Engineer: What is the target, and where does the antibody sit on it?

Analyst: It is a DUF3263 domain-containing protein from Rhodococcus, possibly a single domain of it. The site is mostly helical, with a hydrophobic patch that runs into a loop and has charged side chains around it. All structures and outcomes here are computed predictions, not assay results.

Engineer: The target sequence is: MMKRHDKELADFALRWLPFGGPTEEDILVNFGITKEQFHFRIRRMVDVYPESELGRALLRRLQAKAAVEANARFEQVQ

The starting Fv is: VH: EVQLVESGGGLVKPGGSLKLSCTASGFTISNYDLSWVRQTPEKRLEWVAFIFGDSSSTYYPDTVKGRFTISRDNAENTLYLQMSSLKSEDTAIYYCARADRGYFNYWGLGTTLTVSS VL: DIQMTQSPSSLSASLGGRVTITCKASQDIDFFLAWYQHKPGKGPRLLIHYGKTLQPGIPSRFSGSGSGRDYSFSISNLEPEDVATYYCLQVWNGLSFGAGTKLELK

Modelled complex:
Amino acid sequence: MMKRHDKELADFALRWLPFGGPTEEDILVNFGITKEQFHFRIRRMVDVYPESELGRALLRRLQAKAAVEANARFEQVQ
Amino acid sequence: EVQLVESGGGLVKPGGSLKLSCTASGFTISNYDLSWVRQTPEKRLEWVAFIFGDSSSTYYPDTVKGRFTISRDNAENTLYLQMSSLKSEDTAIYYCARADRGYFNYWGLGTTLTVSS
Amino acid sequence: DIQMTQSPSSLSASLGGRVTITCKASQDIDFFLAWYQHKPGKGPRLLIHYGKTLQPGIPSRFSGSGSGRDYSFSISNLEPEDVATYYCLQVWNGLSFGAGTKLELK
Repeated sequence: MMKRHDKELADFALRWLPFGGPTEEDILVNFGITKEQFHFRIRRMVDVYPESELGRALLRRLQAKAAVEANARFEQVQ
Repeated sequence: EVQLVESGGGLVKPGGSLKLSCTASGFTISNYDLSWVRQTPEKRLEWVAFIFGDSSSTYYPDTVKGRFTISRDNAENTLYLQMSSLKSEDTAIYYCARADRGYFNYWGLGTTLTVSS
Repeated sequence: DIQMTQSPSSLSASLGGRVTITCKASQDIDFFLAWYQHKPGKGPRLLIHYGKTLQPGIPSRFSGSGSGRDYSFSISNLEPEDVATYYCLQVWNGLSFGAGTKLELK
């Protein structure tokens, strides 16, 4: 069974699923953490709840978006 | 009881503008994500705007981006859709919907927009 | 953008019977799919989310299944109240509805 704070994090992330995940600003306002910390907590959630199909799918979706954003920033600095 | 009531539909010429309203009751709109979804004359459903309840973040498909603006008035518990540069393809029944993690679980009855010469 | 191919576009079935409607996505959507019922003069009604999870108050004669790109929706023991148009919606990347399936009783 998922702990309350982990469920709240997952539910927040699911609101943004169609749009690739929450913005840095929305993560900060709602949880007081960085985007990097948010994604780290989602990844750790898969380790703690390995049976969660929903958790694994959410992680895959958010990691794909984060990789695209990181590549865009890297190209911008070039 | 959760209710969403759309209003403001009508007949508009191409290039015109119109603002739709959706009054919510039974819940506080700032606590929920909201959307406008339309049904075309061909009976297809298309989302056209999405707004997050606790945020100013808004999203649009490319077909309406730059022409439609979703907004809300928390004091009036009312959602809006401002539409401009209207085209015949915008003719549809427009529904207000409440989202729960991306799924639209409450809908209004719709208001009809006709864009015709 | 993810395209949803819904089949069939219409069907007719007998009272008490069973029907199956399918939606195929243009890419994997990891069961982030919902099924809606829509009757004229009303807003759509959410029946199923996450591919197979019934909404509260929805009878168990409605069911969903599938994975990846391929999803099915079934109604068993058809009742007159089931005459409607049914739509799938994917929420994995963007929001895309299937074209709809109009169900009629013979």

Numbering runs sequentially along each chain. Binder residues carry VH or VL, and all others are the target's. Does VH S55Y with VL W92Y leave binding better or worse than the start?

Analyst: Neither; predicted binding is about equal. In CDR-H2, VH Tyr55 gives up serine's hydrogen bond to Asp26. In CDR-L3, VL Tyr92 keeps tryptophan's side-chain contact and backbone hydrogen bond with Arg61 but loses Leu17, Ala57 and Arg60. A new salt bridge from VL Lys52 to Glu53 may compensate. The start remains the current lead.

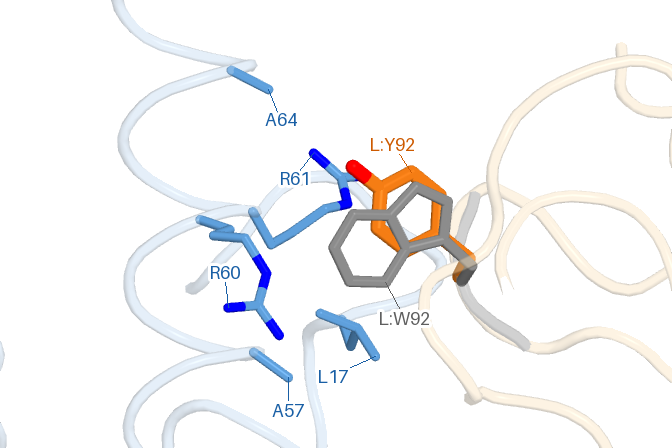
VL W92Y near Leu17, Ala57, Arg60 and Arg61, with the old side chain gray, the new one orange and target residues blue. Only one of the repeated predictions is pictured each time, with dashes for its possible hydrogen bonds; the text goes by what most predictions agree on, which may be fewer bonds.

Engineer: Is the mutant with VL W92A and G94H an upgrade or a downgrade?

Analyst: A sideways move in the predictions, so the lead stands. VL Ala92 only grazes the target, while VL His94 keeps glycine's backbone hydrogen bond to Pro18. Arg61 loses VL Asn93 but finds VL Asp28 and Asp30, which may explain why the large ring is dispensable here.

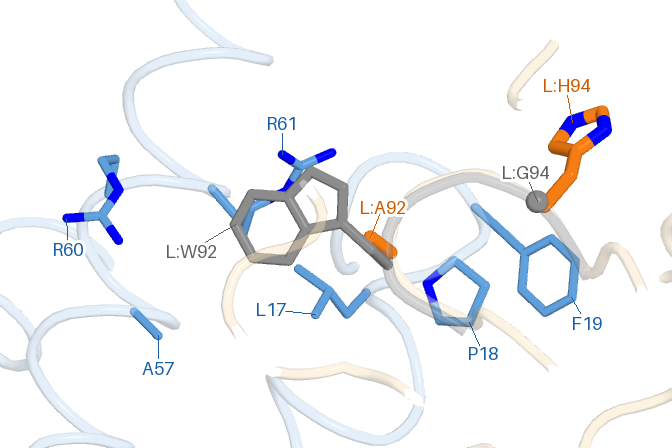
VL W92A and G94H beside Leu17, Pro18, Phe19 and Arg61.

Engineer: Would VH F52Y with VL G94R be worth keeping?

Analyst: No, predicted binding declines. In CDR-H2, VH Tyr52 covers Arg15, Trp16 and Phe19 as phenylalanine does, adding a hydrogen bond to the Arg15 backbone. VL Arg94 still bonds to Pro18. Elsewhere, VH Ser55 loses Asp26 and VH Tyr59 loses Trp16. Extra polarity near the hydrophobic patch may cost something, but the contacts give no clear cause.

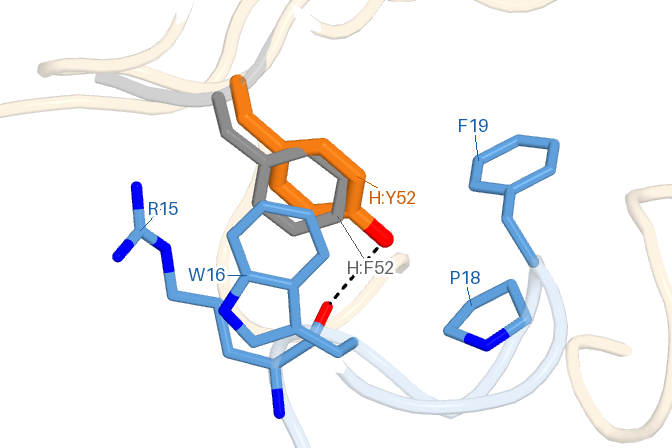
VH F52Y among Arg15, Trp16, Pro18 and Phe19.

Engineer: Does VH A99L with VL W92Y favour or disfavour binding?

Analyst: It disfavours predicted binding. Neither alanine nor leucine at VH 99, in CDR-H3, touches the target steadily, and VL Tyr92 again holds only Arg61. Packing against Leu14, Trp16 and Leu54 thins elsewhere. Since the tyrosine is tolerated in the first mutant, the bulkier leucine may be disturbing the loops.

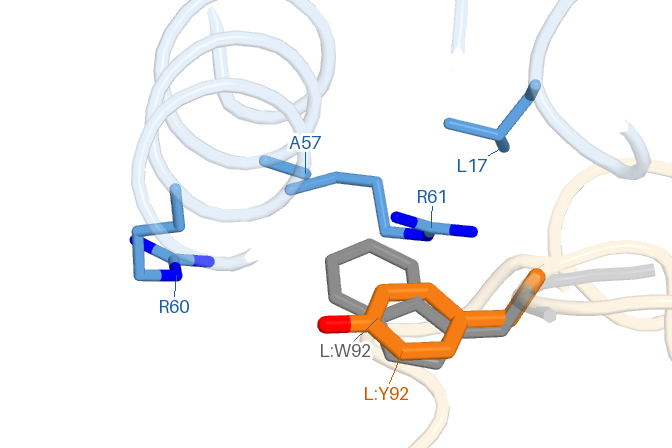
VL W92Y with Leu17, Ala57, Arg60 and Arg61.

Engineer: Do VH Y59H, R101I and G102N together help or hurt?

Analyst: They help in the predictions, and this becomes the current lead. VH Arg101 forms a salt bridge with Asp11 but sits near the like charge of Lys7. Isoleucine drops both and rests against Asp11, Leu14 and Arg15. Where glycine has no steady contact, VH Asn102 hydrogen-bonds to the Leu14 backbone and meets Pro18. VH His59 keeps tyrosine's contacts with Trp16 and Phe19. A closer CDR-H3 fit is plausible, though no mutation is isolated.

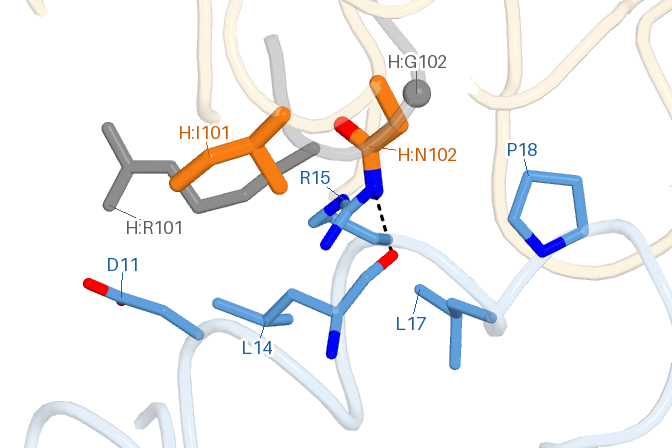
VH R101I and G102N alongside Asp11, Leu14, Arg15 and Pro18.

Engineer: Is binding better or worse than the current lead with VL F32E and N93E?

Analyst: Worse, as modelled. VL Phe32, in CDR-L1, lies across Leu14, Leu17, Leu54 and Ala57. Glutamate keeps only Leu17 of these, and its new salt bridge to Arg61 probably cannot repay the lost hydrophobic cover. VL 93 is peripheral either way.

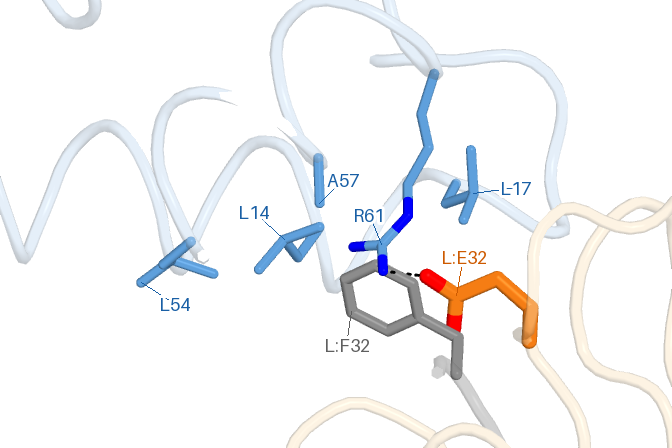
VL F32E amid Leu14, Leu17, Leu54, Ala57 and Arg61.

Engineer: Is VH S57R with VL G94F an upgrade or a downgrade?

Analyst: A predicted upgrade, and the new lead. VH Arg57 keeps serine's contact with Trp16 and reaches far enough to form salt bridges with Glu25 and Asp26. VL Phe94 retains the Pro18 backbone bond and adds a ring against Phe19. Both suit their surroundings, so either could contribute. The VL Lys52 bridge to Glu53 also appears.

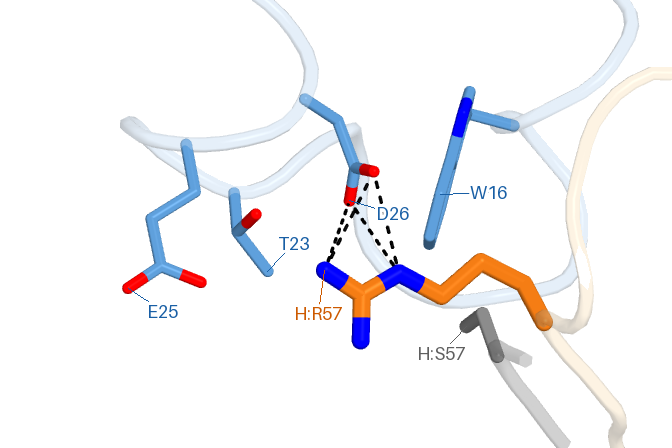
VH S57R near Trp16, Glu25 and Asp26.

Engineer: Are VH F52N and VL L95E worth adopting?

Analyst: No, predicted binding falls sharply. VH Asn52 keeps Trp16 but loses Arg15 and Phe19. VL Glu95 only brushes Phe19, which leucine sits against. Salt bridges to Arg15 and Glu25 go too. Polar replacements probably leave the aromatic patch poorly covered.

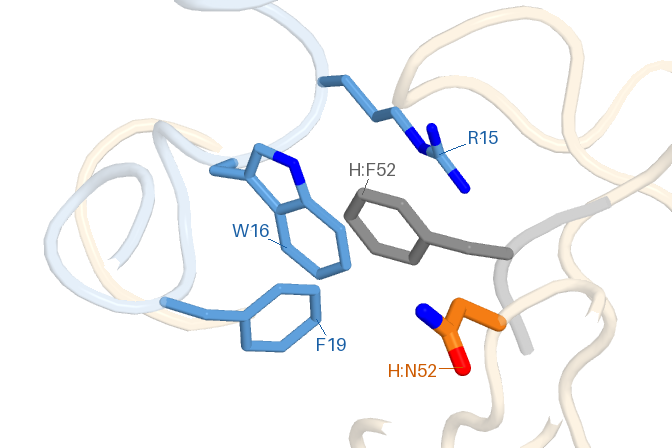
VH F52N facing Arg15, Trp16 and Phe19.

Engineer: Do VH F52D, VH I101V and VL N93F favour or disfavour binding?

Analyst: They strongly disfavour it in the model. VH Asp52 touches and hydrogen-bonds to Trp16 but abandons Arg15 and Phe19. The shorter VH Val101 keeps Asp11 and Leu14 while losing Arg15, and VL Phe93 remains marginal. Losing the VH 52 ring is a likely cause, though not a separable one.

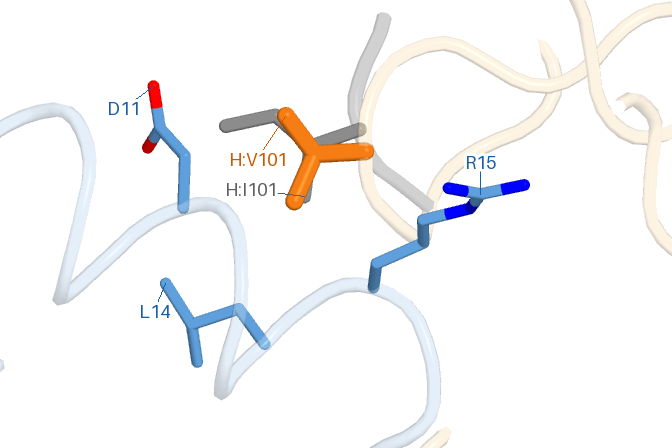
VH I101V beside Asp11, Leu14 and Arg15.

Engineer: Does VL W92Y with L95F help or hurt?

Analyst: It helps predicted binding, and both mutations join the lead. VL Tyr92 holds Arg61 just as tryptophan does in this background. VL Phe95 keeps leucine's Phe19 contact and adds Pro18, and VH Asn102 also meets Pro18, although VH His59 loses Trp16. Aromatic rings stack well on proline, so fuller cover of this loop may explain the gain.

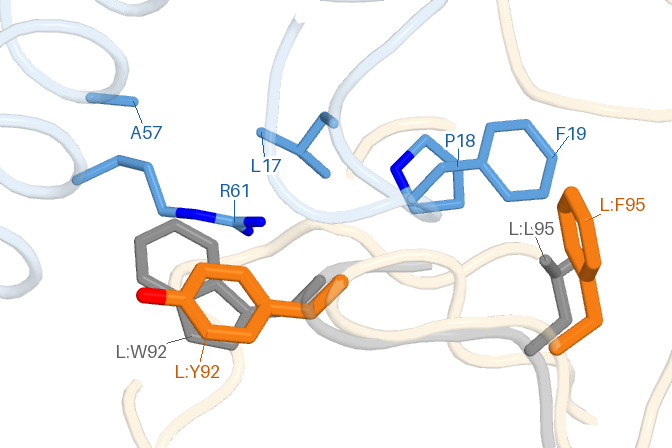
VL W92Y and L95F around Pro18, Phe19 and Arg61.

Engineer: Do VL D30N and Y92S leave binding better or worse?

Analyst: Far worse, by prediction. In CDR-L1, the VL Asp30 salt bridge to Arg60 becomes a neutral hydrogen bond. VL Ser92 hydrogen-bonds to Arg61 but no longer lies against it, and VH Arg57 loses Glu25. Alanine at VL 92 is tolerated in an earlier mutant, which hints that the lost charge matters, though that background differs.

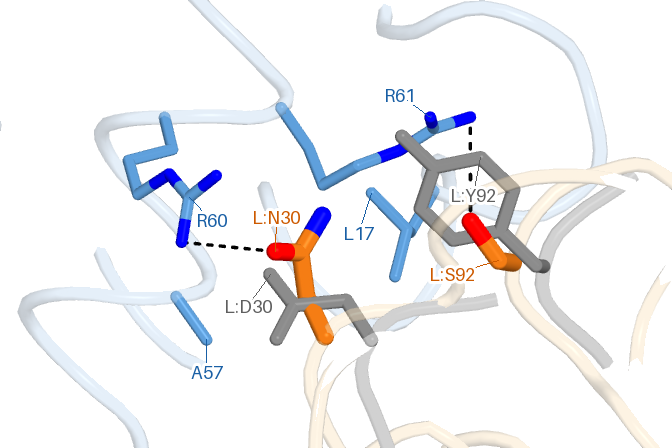
VL Y92S and D30N near Arg60 and Arg61.

Engineer: Is VH F52V with N102D an upgrade or a downgrade?

Analyst: A large predicted downgrade. VH Val52 is hydrophobic but reaches only Trp16, so size seems to matter too. VH Asp102 loses both Leu14 and Pro18, perhaps because it lacks the amide that lets asparagine donate a hydrogen bond to the backbone.

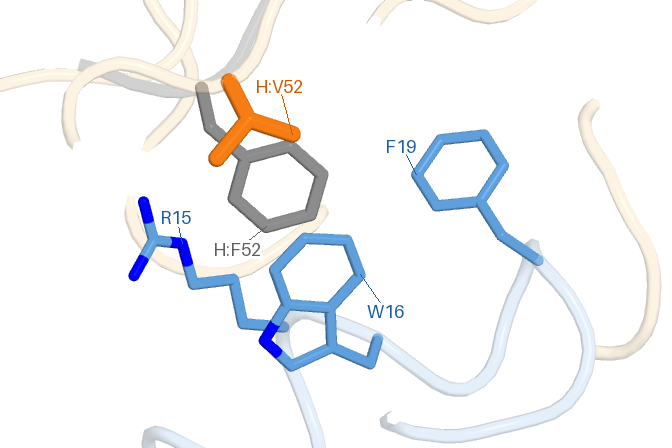
VH F52V with Arg15, Trp16 and Phe19.

Engineer: Would VH R57A with VL Y50W be worth keeping?

Analyst: No, modelled binding drops steeply. VH Ala57 forfeits the salt bridges to Glu25 and Asp26 and scarcely reaches Trp16. In CDR-L2, VL Trp50 contacts Leu54 as tyrosine does. The lost charge pairing is the likelier explanation, though the larger ring may share the blame.

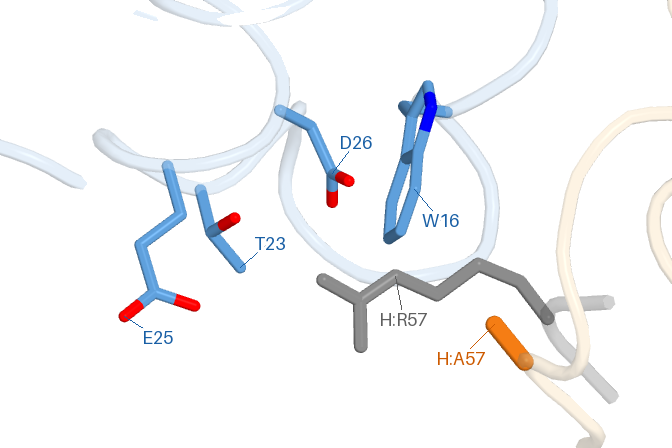
VH R57A opposite Trp16, Glu25 and Asp26.

Engineer: Do VH D33I, VL Y50F and VL F95Y favour or disfavour binding?

Analyst: They disfavour it in the predictions. In CDR-H1, VH Ile33 replaces a salt bridge to Arg15 with plain contact. VL Phe50 extends from Leu54 to Glu53 and Ala57, but VL Phe31 loses Glu53 and Leu54. VL Tyr95 keeps Pro18 and Phe19. The cost may be electrostatic, especially as VH Arg57 also lets go of Glu25.

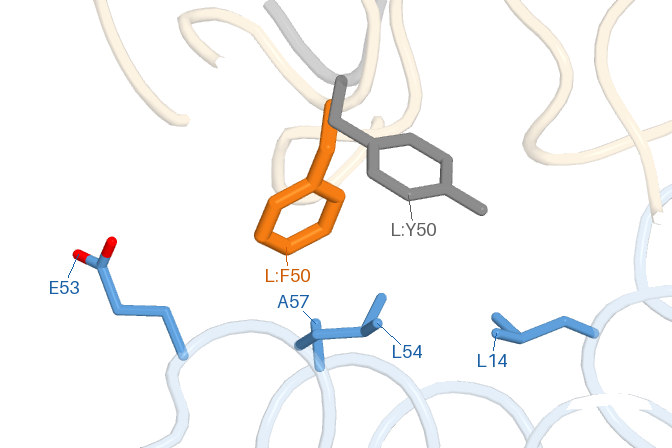
VL Y50F near Glu53, Leu54 and Ala57.

Engineer: Does VL I29V with F31I help or hurt?

Analyst: Neither; predicted binding barely changes, and the lead stays. VL 29 has no steady target contact in either form. VL Ile31 keeps Ala57 but gives up Glu53 and Leu54, suggesting that this part of CDR-L1 tolerates a smaller hydrophobic side chain.

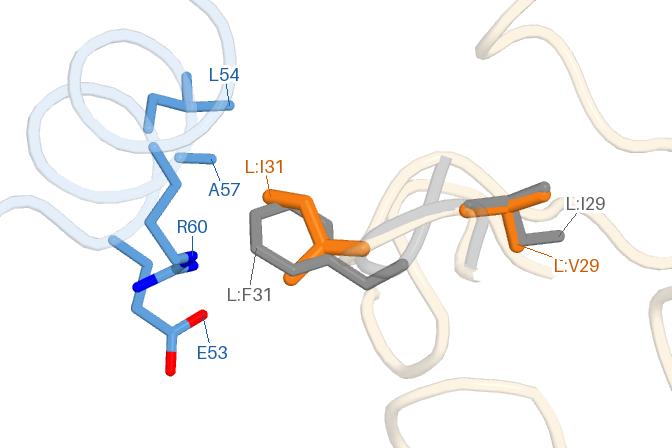
VL F31I and I29V near Glu53, Leu54 and Ala57.

Engineer: Is binding better or worse with VH N102M and VL V91W?

Analyst: Much worse, as computed. VH Met102 loses Pro18 and the bond to the Leu14 backbone. VL Trp91 presses against Leu14 and Pro18, where valine is hardly involved, but VL Phe31 loses its hold on Glu53, Leu54 and Ala57. The missing hydrogen bond, crowding by tryptophan, or both could be responsible.

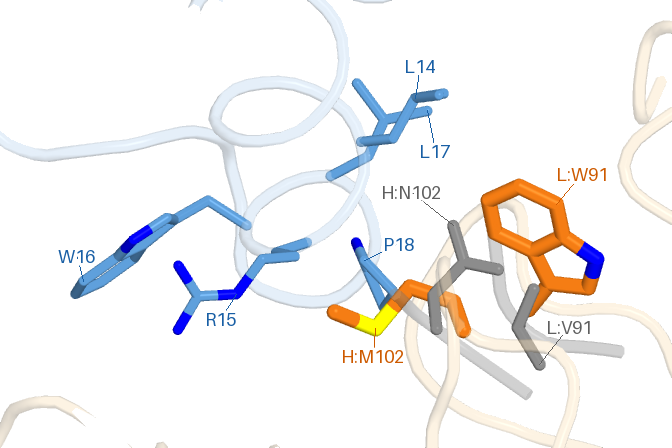
VH N102M and VL V91W around Leu14, Leu17 and Pro18.

Engineer: Which design comes out best overall?

Analyst: The one carrying VH S57R, Y59H, R101I and G102N with VL W92Y, G94F and L95F. It is predicted to bind far better than the start, with a confidently modelled interface. Its sequence is: VH: EVQLVESGGGLVKPGGSLKLSCTASGFTISNYDLSWVRQTPEKRLEWVAFIFGDSSRTHYPDTVKGRFTISRDNAENTLYLQMSSLKSEDTAIYYCARADINYFNYWGLGTTLTVSS VL: DIQMTQSPSSLSASLGGRVTITCKASQDIDFFLAWYQHKPGKGPRLLIHYGKTLQPGIPSRFSGSGSGRDYSFSISNLEPEDVATYYCLQVYNFFSFGAGTKLELK

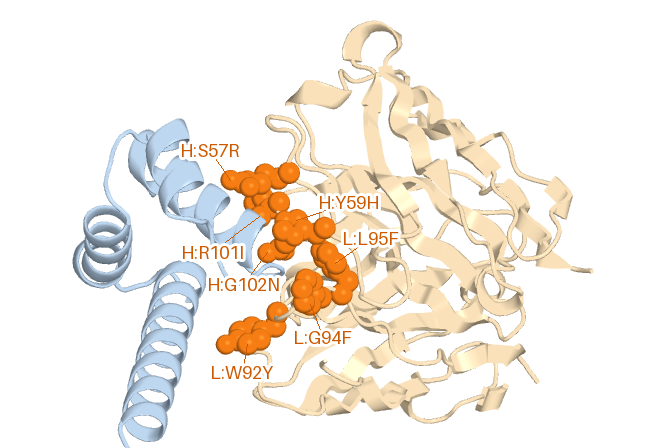
The whole final complex, with the target pale blue, the binder pale orange and side chains that differ from the start as orange spheres.

Engineer: What does this target want from a binder?

Analyst: The predictions favour aromatic cover of the hydrophobic patch: VH Phe52 across Arg15, Trp16 and Phe19, VL Phe94 and Phe95 at the Pro18 and Phe19 loop, and VL Phe32 over Leu14 and Leu17. In CDR-H3, they favour hydrophobic VH Ile101 beside VH Asn102, which bonds to the Leu14 backbone. Around the patch, they favour opposite charges: VH Arg57 for Glu25 and Asp26, VH Asp33 and Asp54 for Arg15, and VL Asp30 for Arg60. VL 31 and 92 appear more forgiving.

Because the mutations come in groups, each preference is an inference. The predictions argue against small or polar residues at VH 52, acids at VL 32, VL 95 or VH 102, removing those salt bridges, and extra bulk at VH 99 or VL 91.